The target is a pentapeptide repeat-containing protein from Nostoc.

Target sequence: MDAEELLDKYAAGERNFHSENLSEENLKGADLCEIDLYGANSAGVDLSGANLTQAKLNSTNLTKAFLTDTKLSSISASSAIFAWTDLNGADLSWSTLNSANLNHANLEQANLIGVDLSSAKLFMQT

Starting minibinder: DHPLTPKELREASKKFLKELKKEFKKLEKAGDLTSKSVREAFERVAEEFLEEQLEKSGDENDPNFKKYKKHIKSLGSVPPEALVNLILAQQ

A model of the two together, with the target as the first chain:
């Protein structure tokens, strides 16, 4: 599914995009609040500046995604893969990231107010 | 009777993260940033802030106090080196 198809369906009221392949798609600045990407392949997707408030990202593959300044508040992202993501300036407030893989993610300037990181993988570098 | 409001919960979490960053910076400046010192600083700050919010709420079963407690305890499960990097990198 490409970005144009996704945005058309979302604008039509669709929220269920389970297991879709959105890898490398350009969704910069998109309004995708409450989108359900359970099990989706979103590797390398550009969601910079997007609004994903209250999205369901459980088990979503976001490896190497661009998530700079993304609104990710109150998301459900249990077991999501954020390995090597750029989350600089992202708002992760009140998000559930239990068992998420955040290895090598860039979390500089991220908002972590109220975040749940239980059992998350956070090998950050050096 | 005095449940934590969402605003109070947000402010409490913000204060907790800011104090933790302050303590880790103090350890870093003193050259004392070790796994033991980081864990001890975290546990001291976490205990203080959890006690403060429990006294205000009066109810350990208050849903917002439970969210606060879960938030804080989840950070305690992070390995010390990763926790320092995470906390020093935030806003």
């Amino acid at each position: 599914m490409d970005a144009e198809e996704l945005l058309d369906k979302y604008a039509a009221g669709e929220r269920n995009f389970h297991s879709e392949n959105l890898s490398e798609e350009n969704l910069k600045g998109a309004d995708l609040c409450e989108i359900d990407l359970y099990g989706a392949n979103s590797a390398g997707v550009d969601l910079s500046g997007a609004n994903l408030t209250q999205a369901k990202l459980n088990s979503t593959n976001l490896t190497k995604a661009f998530l700079t300044d993304t609104k990710l508040s109150s998301i459900s992202a249990s077991s999501a893969i954020f390995a090597w993501t750029d989350l600089n300036g992202a708002d992760l407030s009140w998000s559930t990231l239990n068992s998420a893989n955040l290895n090598h993610a860039n979390l500089e300037q991220a908002n972590l107010i109220g975040v749940d990181l239980s059992s998350a993988k956070l090998f950050m570098q050096t | 009777d005095h449940p934590l409001t969402p605003k109070e919960l947000r402010e409490a979490s913000k204060k907790f993260l800011k104090e933790l960053k302050k303590e880790f910076k103090k350890l870093e400046k003193a050259g004392d940033l070790t796994s033991k010192s980081v864990r001890e600083a975290f546990e001291r700050v976490a205990e203080e802030f959890l006690e403060e919010q429990l006294e205000k709420s009066g109810d350990e079963n208050d849903p917002n106090f439970k969210k606060y407690k879960k938030h804080i305890k989840s950070l305690g499960s992070v390995p010390p080196e990763a926790l320092v990097n995470l906390i020093l990198a935030q806003q």

All structures and binding outcomes here are computed predictions, not measurements.

Q: The binder's His71 hydrogen-bonds to the target's backbone at Gly114 and Val115, and its Leu86 rests on the target's Leu107 and Leu112. What happens with His71 to Gln and Leu86 to Pro?

A: By the model, binding becomes far less likely, so the starting design remains the parent, the one each trial builds on and is compared with. No reliable pose emerges. Proline could disrupt helix 4, though either mutation may be responsible.

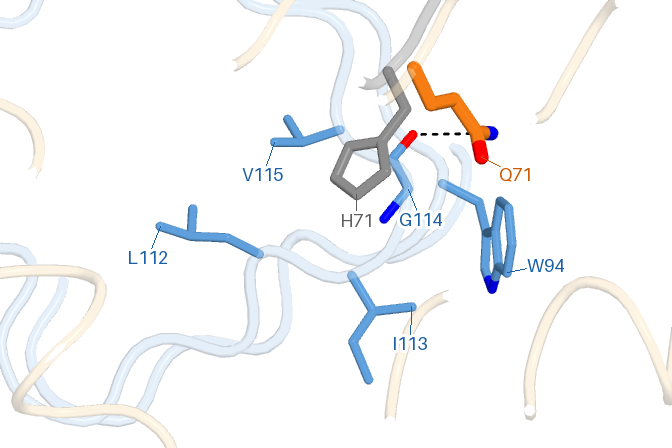
His71 to Gln (old side chain gray, new orange) beside target residues Ile113, Gly114 and Val115 (blue). Here and below, any dashes link polar atoms that lie close in one sampled model; the discussion ignores those that don't recur across predictions.

Q: Leu9 lies against the target's Trp94, while Ala89 touches its Glu108 and bonds backbone to backbone with its Gln109. How do Leu9 to Tyr and Ala89 to Leu fare?

A: The pair is less likely to bind, by the model, and is dropped. Both positions keep their partners, but the binder's Leu17 loses the target's Leu112. The added bulk may shift the fit.

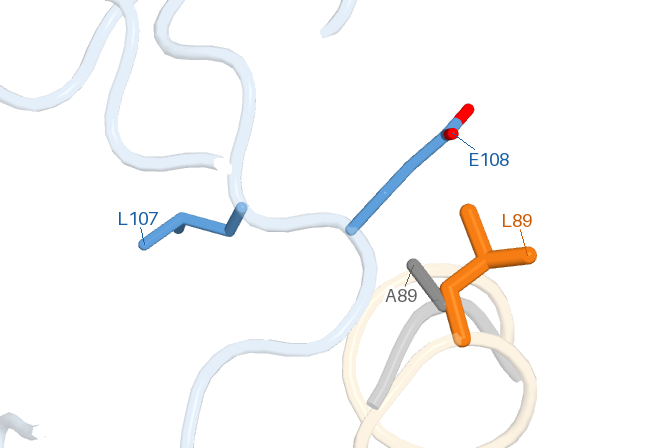
Ala89 to Leu with target residues Leu107 and Glu108.

Q: In helix 1, Ser13 touches the target's Ile113 and hydrogen-bonds to its Gly114 backbone. What does Ser13 to Gly do?

A: Predicted binding becomes less likely, and serine stays. Glycine only grazes Ile113 and loses the bond. Having no side chain, it probably leaves a gap and loosens the helix.

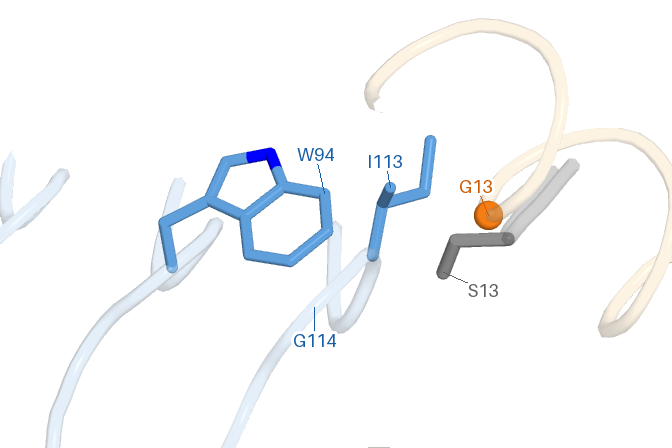
Ser13 to Gly near the target's Trp94, Ile113 and Gly114.

Q: Leu75, in helix 3, just brushes the target's Leu117. What comes of Leu75 to Trp?

A: The model rates it less likely to bind than the parent, which stands. Tryptophan reaches the target's Leu112 and Leu117 and bonds to its Val115 backbone, but the binder's Ser13 and Leu17 each lose a contact. The large ring may gain its place at helix 1's expense.

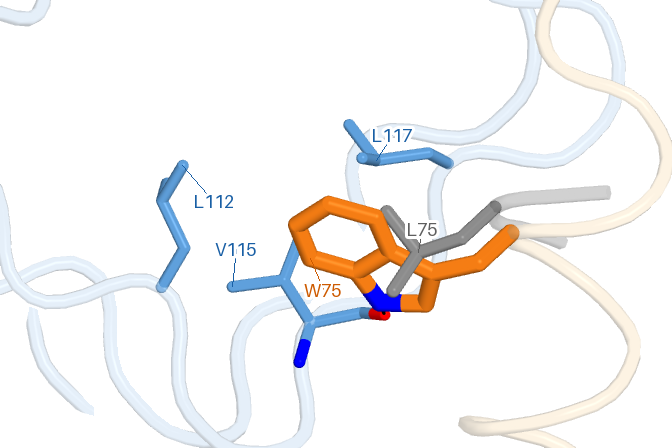
Leu75 to Trp with the target's Leu112, Val115 and Leu117.

Q: Leu86 sits in helix 4 against the target's Leu107 and Leu112. What about Leu86 to Glu alone?

A: This variant is far less likely to bind, by the model, and is discarded. It has no dependable pose, probably because burying a charge among leucines is costly.

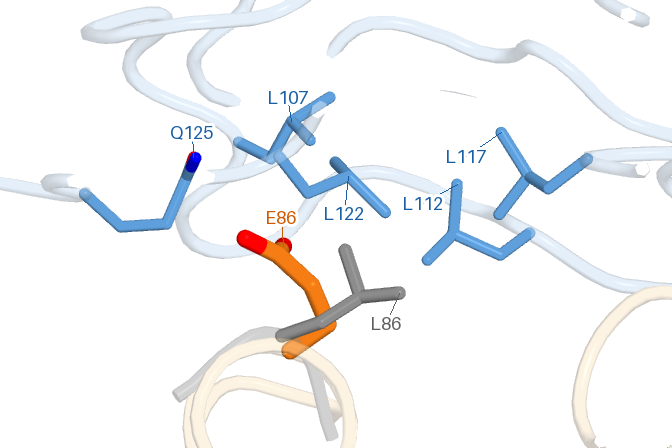
Leu86 to Glu among the target's Leu107, Leu112, Leu117 and Leu122.

Q: Leu17, in helix 1, nestles against the target's Leu112 and Ile113. How does Leu17 to Tyr fare?

A: The modelled chance of binding falls, so leucine stays. Tyrosine hydrogen-bonds to the Leu112 backbone but gives up the packing on both residues. One polar bond seems a poor exchange for that hydrophobic fit.

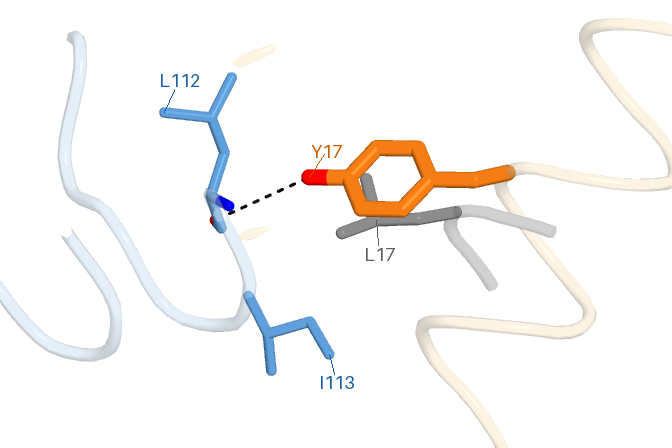
Leu17 to Tyr beside the target's Leu112 and Ile113.

Q: Asp59, in a loop, has no lasting target contact, and Asn85 in helix 4 grazes the target's Met124. What follows from Asp59 to Asn with Asn85 to Lys?

A: Binding is more likely, by the model, and this becomes the parent. Asn59 stays clear of the target, while Lys85 lightly touches its Met124 and Gln125. The binder's Ser13 trades Ile113 and Gly114 for the target's Trp94, and Lys70 loses a salt bridge to the target's Asp116. These contacts do not explain the gain, though both mutations add net positive charge, which may suit an acidic target.

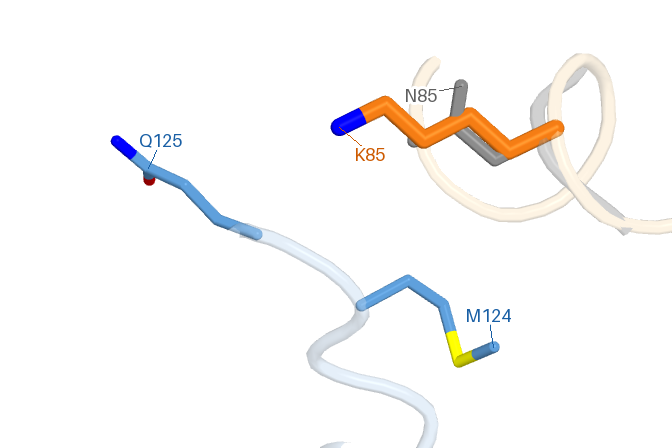
Asn85 to Lys near the target's Met124 and Gln125.

Q: Leu9 meets the target's Trp94. Ser74, in helix 3, lies along the target's Asp116, Leu117 and Ser118 and bonds to the Leu117 backbone. What do Leu9 to Val and Ser74 to Ile bring?

A: They make binding far less likely, by the model, and neither is kept. No trustworthy pose is found. Isoleucine lacks serine's hydroxyl and may crowd the target's backbone, but the shorter valine could also contribute.

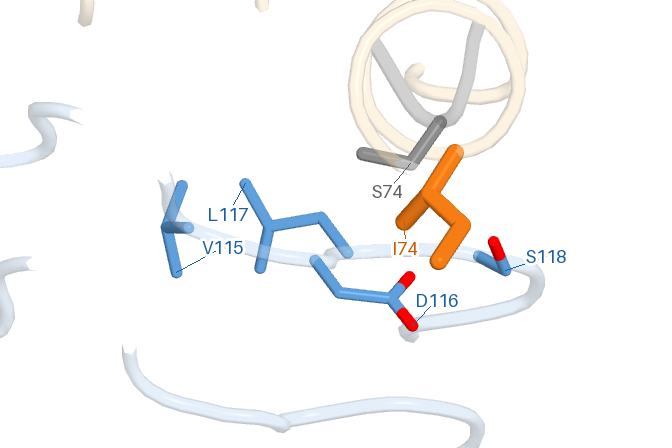
Ser74 to Ile, overlaid on the parent's pose, with the target's Val115, Asp116, Leu117 and Ser118.

Q: Ser13 now leans on the target's Trp94. His71 touches the target's Ile113 and Gly114 and bonds to its backbone at Gly114 and Val115. What happens with Ser13 to Ala and His71 to Phe?

A: The model finds this pair more likely to bind, making it the new parent. Ala13 keeps Trp94, while Phe71 covers Ile113, Gly114 and Val115 without hydrogen bonds. The binder's Lys70 regains its salt bridge, and Leu86 loses the target's Leu107. Alanine favors helices and phenylalanine suits a nonpolar patch, so either could be helping.

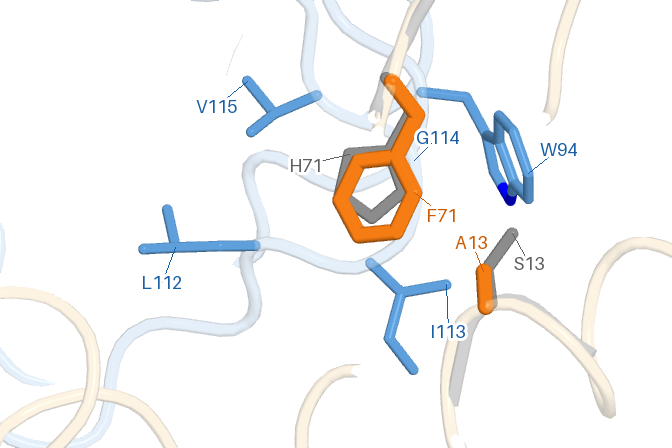
Ser13 to Ala and His71 to Phe with the target's Trp94, Ile113, Gly114 and Val115.

Q: Arg10, in helix 1, only skims the target's Trp94 and Ile113. What does Arg10 to His do?

A: Binding becomes more likely in the model, and His10 is carried forward. It hydrogen-bonds to Trp94 and settles against Ile113. A compact polar ring appears to fit here better than a long, flexible chain.

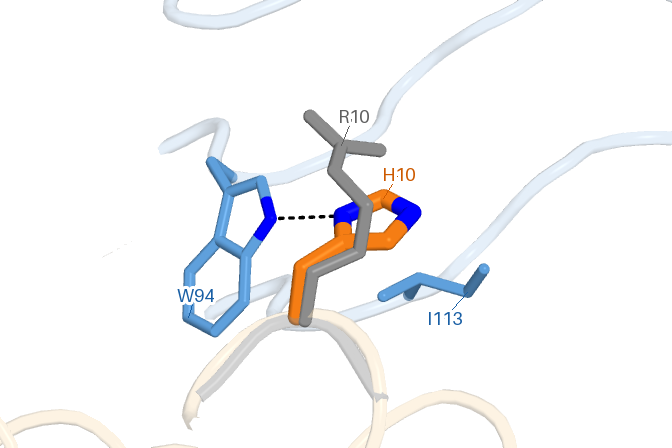
Arg10 to His beside the target's Trp94 and Ile113.

Q: Ser74 now bonds to the target's backbone at both Val115 and Leu117. Gln91, the binder's last residue, touches the target's Gln109 and pairs backbones with its Ala110. How do Ser74 to His and Gln91 to Trp fare?

A: This variant is far less likely to bind, by the model, and the parent stands. His74 bonds to the target's Asp116 but loses both backbone bonds, and the binder's Lys70 loses its salt bridge. Trp91 moves to the target's Ile113. As with isoleucine, position 74 may lack room, though neither replacement was tried alone.

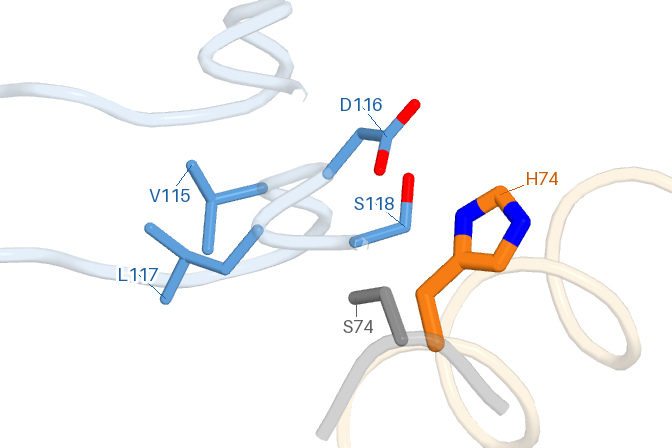
Ser74 to His with the target's Val115, Asp116, Leu117 and Ser118.

Q: Val78, in the loop after helix 3, rests on the target's Leu122. What comes of Val78 to Trp?

A: Predicted binding is far less likely, so valine stays. Tryptophan keeps Leu122, adds the target's Leu117 and bonds to its backbone. The contacts do not account for the drop, though such a large ring may strain the loop.

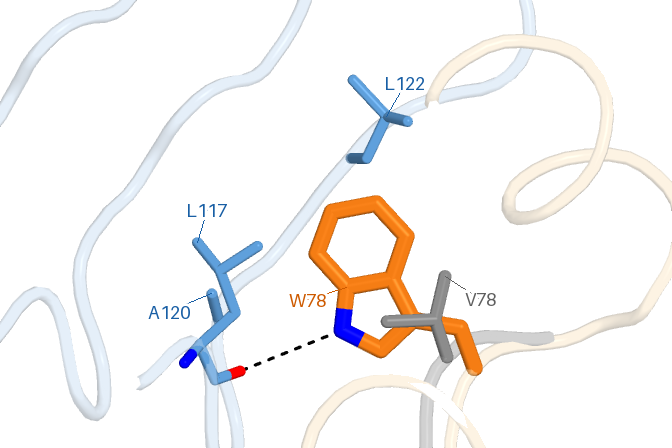
Val78 to Trp near the target's Leu117, Ala120 and Leu122.

Q: Lys67, in helix 3, brushes the target's Trp94, and Ala82, in helix 4, sits against its Leu122. What about Lys67 to Leu with Ala82 to Arg?

A: By the model, the pair is far less likely to bind and is set aside. Leu67 makes no lasting target contact. Arg82 touches the target's Leu122 and Phe123 and bonds to the Leu122 backbone. The contacts offer no clear cause, but a bulky charge may be unwelcome on this hydrophobic surface.

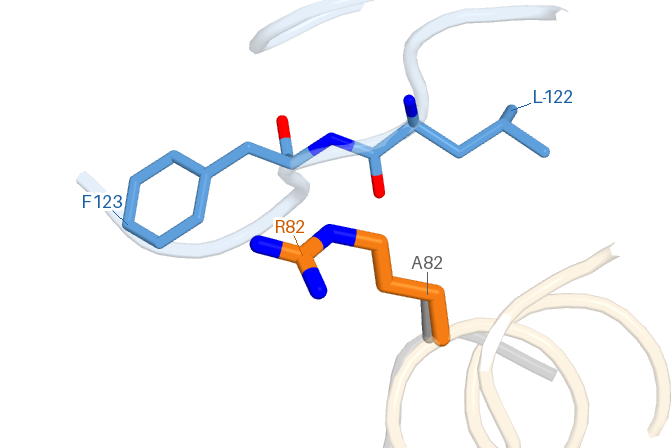
Ala82 to Arg with the target's Leu122 and Phe123.

Q: His10 bonds to the target's Trp94 and touches its Ile113, while Ser77, in helix 3, grazes its Leu117, Ser118 and Ser119. What follows from His10 to Met and Ser77 to Trp?

A: The modelled likelihood of binding drops sharply, and both are rejected. Met10 merely skims Trp94, and Trp77 lies on the two serines. The binder's Ala89 and Gln91 also lose their backbone bonds to the target. Losing histidine's bond probably hurts, and the tryptophan may shift the binder.

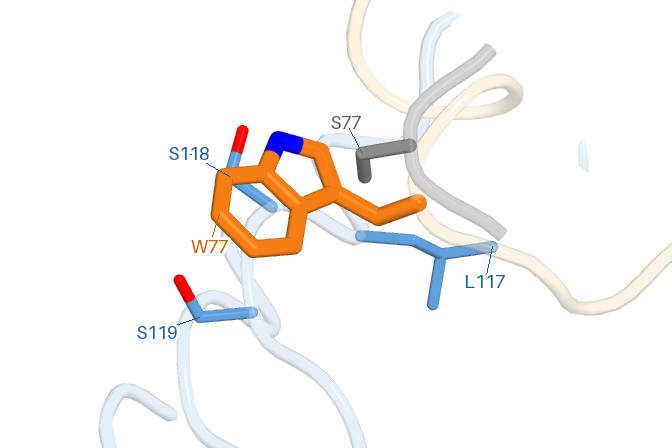
Ser77 to Trp beside the target's Leu117, Ser118 and Ser119.

Q: Lys14, in helix 1, lies across the target's Ile113. What does Lys14 to Arg do?

A: It is about as likely to bind as the parent, by the model, and lysine stays. Arginine keeps the Ile113 contact, presumably because both side chains offer a long carbon stem.

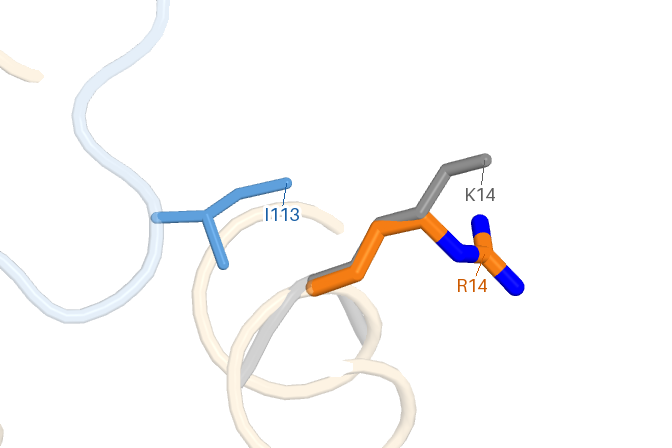
Lys14 to Arg with the target's Ile113.

Q: His10 and Ala13 both meet the target's Trp94, and His10 also touches its Ile113. What happens with His10 to Lys and Ala13 to Glu?

A: The model makes binding far less likely, leaving the parent unchanged. It finds no reliable pose. Lysine may repeat arginine's poor fit, and glutamate puts a charge where alanine met an aromatic ring; their effects cannot be separated.

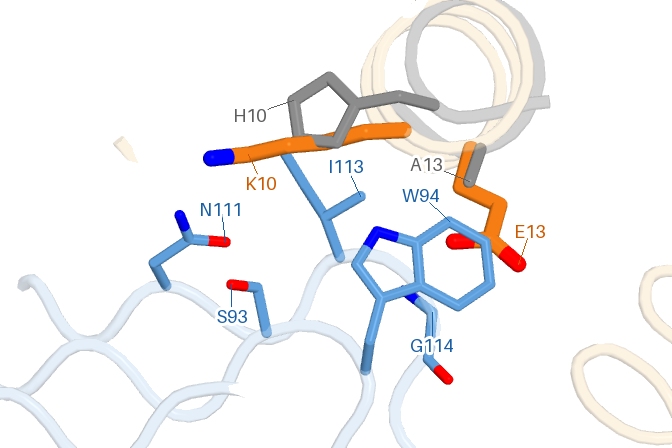
His10 to Lys and Ala13 to Glu, overlaid on the parent's pose, near the target's Trp94, Ile113 and Gly114.

Q: Leu9, in helix 1, still rests on the target's Trp94. How does Leu9 to Phe fare alone?

A: Binding is far less likely, by the model, so leucine stays. Phenylalanine keeps Trp94 and the binder's Thr5 gains a bond to it, but His10 loses its bond and Ala13 its packing there. The rigid ring may displace its neighbors from Trp94.

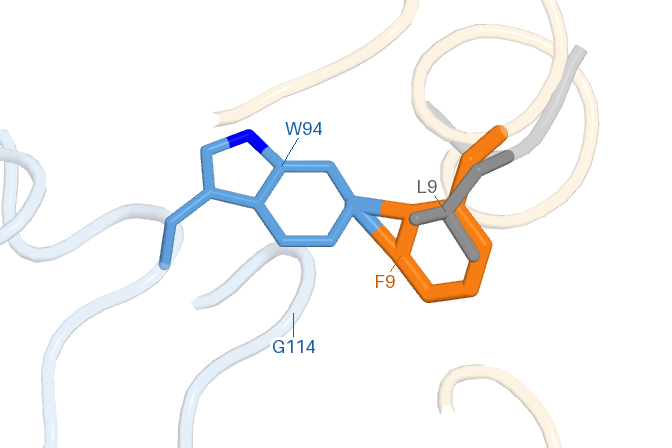
Leu9 to Phe with the target's Trp94 and Gly114.

Q: Phe71 covers the target's Gly114 and Val115. Lys85 now lies on the target's Met124 and Thr126 and bonds to its Gln125 backbone. What do Phe71 to Trp and Lys85 to Arg bring?

A: The result is less likely to bind, by the model, and is not kept. Trp71 adds a bond to the Val115 backbone, but the binder's Ser74 loses both backbone bonds and Lys70 its salt bridge. Arg85 bonds to Gln125 but loses the packing. Both larger side chains may disturb a close fit.

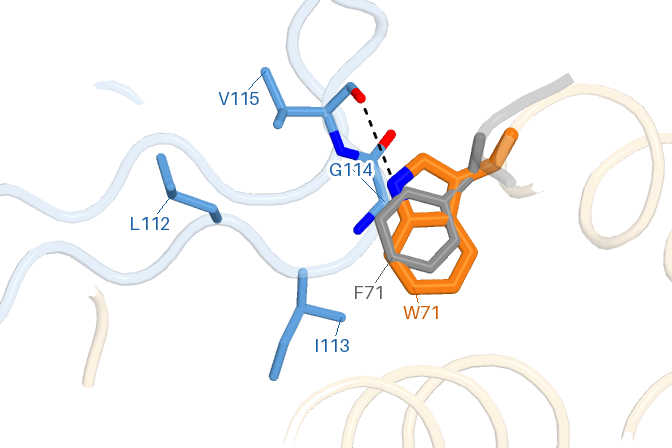
Phe71 to Trp beside the target's Leu112, Ile113, Gly114 and Val115.

Q: Lys14 touches the target's Ile113, and Lys70, in helix 3, forms a salt bridge with its Asp116. What comes of Lys14 to Val with Lys70 to Asn?

A: Predicted binding becomes far less likely, and both lysines stay. Val14 keeps Ile113, Asn70 makes only a hydrogen bond to Asp116, and the binder's His10 loses its bond to the target's Trp94. Removing two positive charges may hurt against this acidic target, and valine is also a poor helix former.

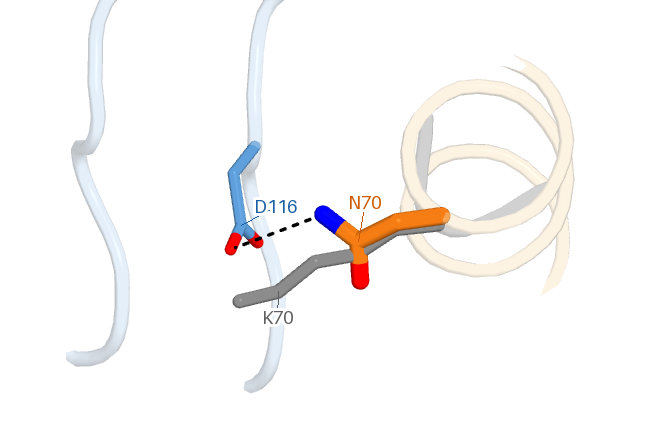
Lys70 to Asn with the target's Asp116.

The best design overall carries Arg10 to His, Ser13 to Ala, Asp59 to Asn, His71 to Phe and Asn85 to Lys. By the model, it is far more likely to bind than the starting design, and its interface is predicted with confidence.

Final minibinder: DHPLTPKELHEAAKKFLKELKKEFKKLEKAGDLTSKSVREAFERVAEEFLEEQLEKSGNENDPNFKKYKKFIKSLGSVPPEALVKLILAQQ

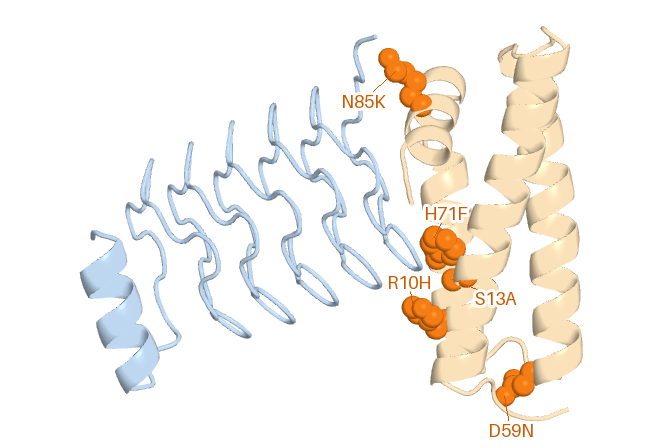
The whole final complex, with the target pale blue, the binder pale orange and side chains that differ from the start as orange spheres.

The predictions favor a binder that fits closely against the target's Trp94 and its loop stretch from Glu108 to Thr126. In helix 1, they favor Leu9, His10 and a small Ala13 around the target's Trp94, with Leu17 and a long lysine or arginine at position 14 against its Ile113. In helix 3, they favor Phe71 over the target's Gly114 and Val115, a small, hydrogen-bonding Ser74 against its backbone, and a positive Lys70 opposite its Asp116. Further along, modest hydrophobic side chains at positions 78, 82 and 86 cover the target's Leu112 and Leu122, Lys85 reaches its last residues, and positions 89 and 91 pair with its backbone. Preferences drawn from paired mutations are less certain.

The predictions disfavor charge at position 86, and possibly at 13 and 82, as well as glycine at 13 and probably proline in helix 4. They also disfavor large aromatics at positions 9, 17, 75 and 78, even where these add contacts or hydrogen bonds.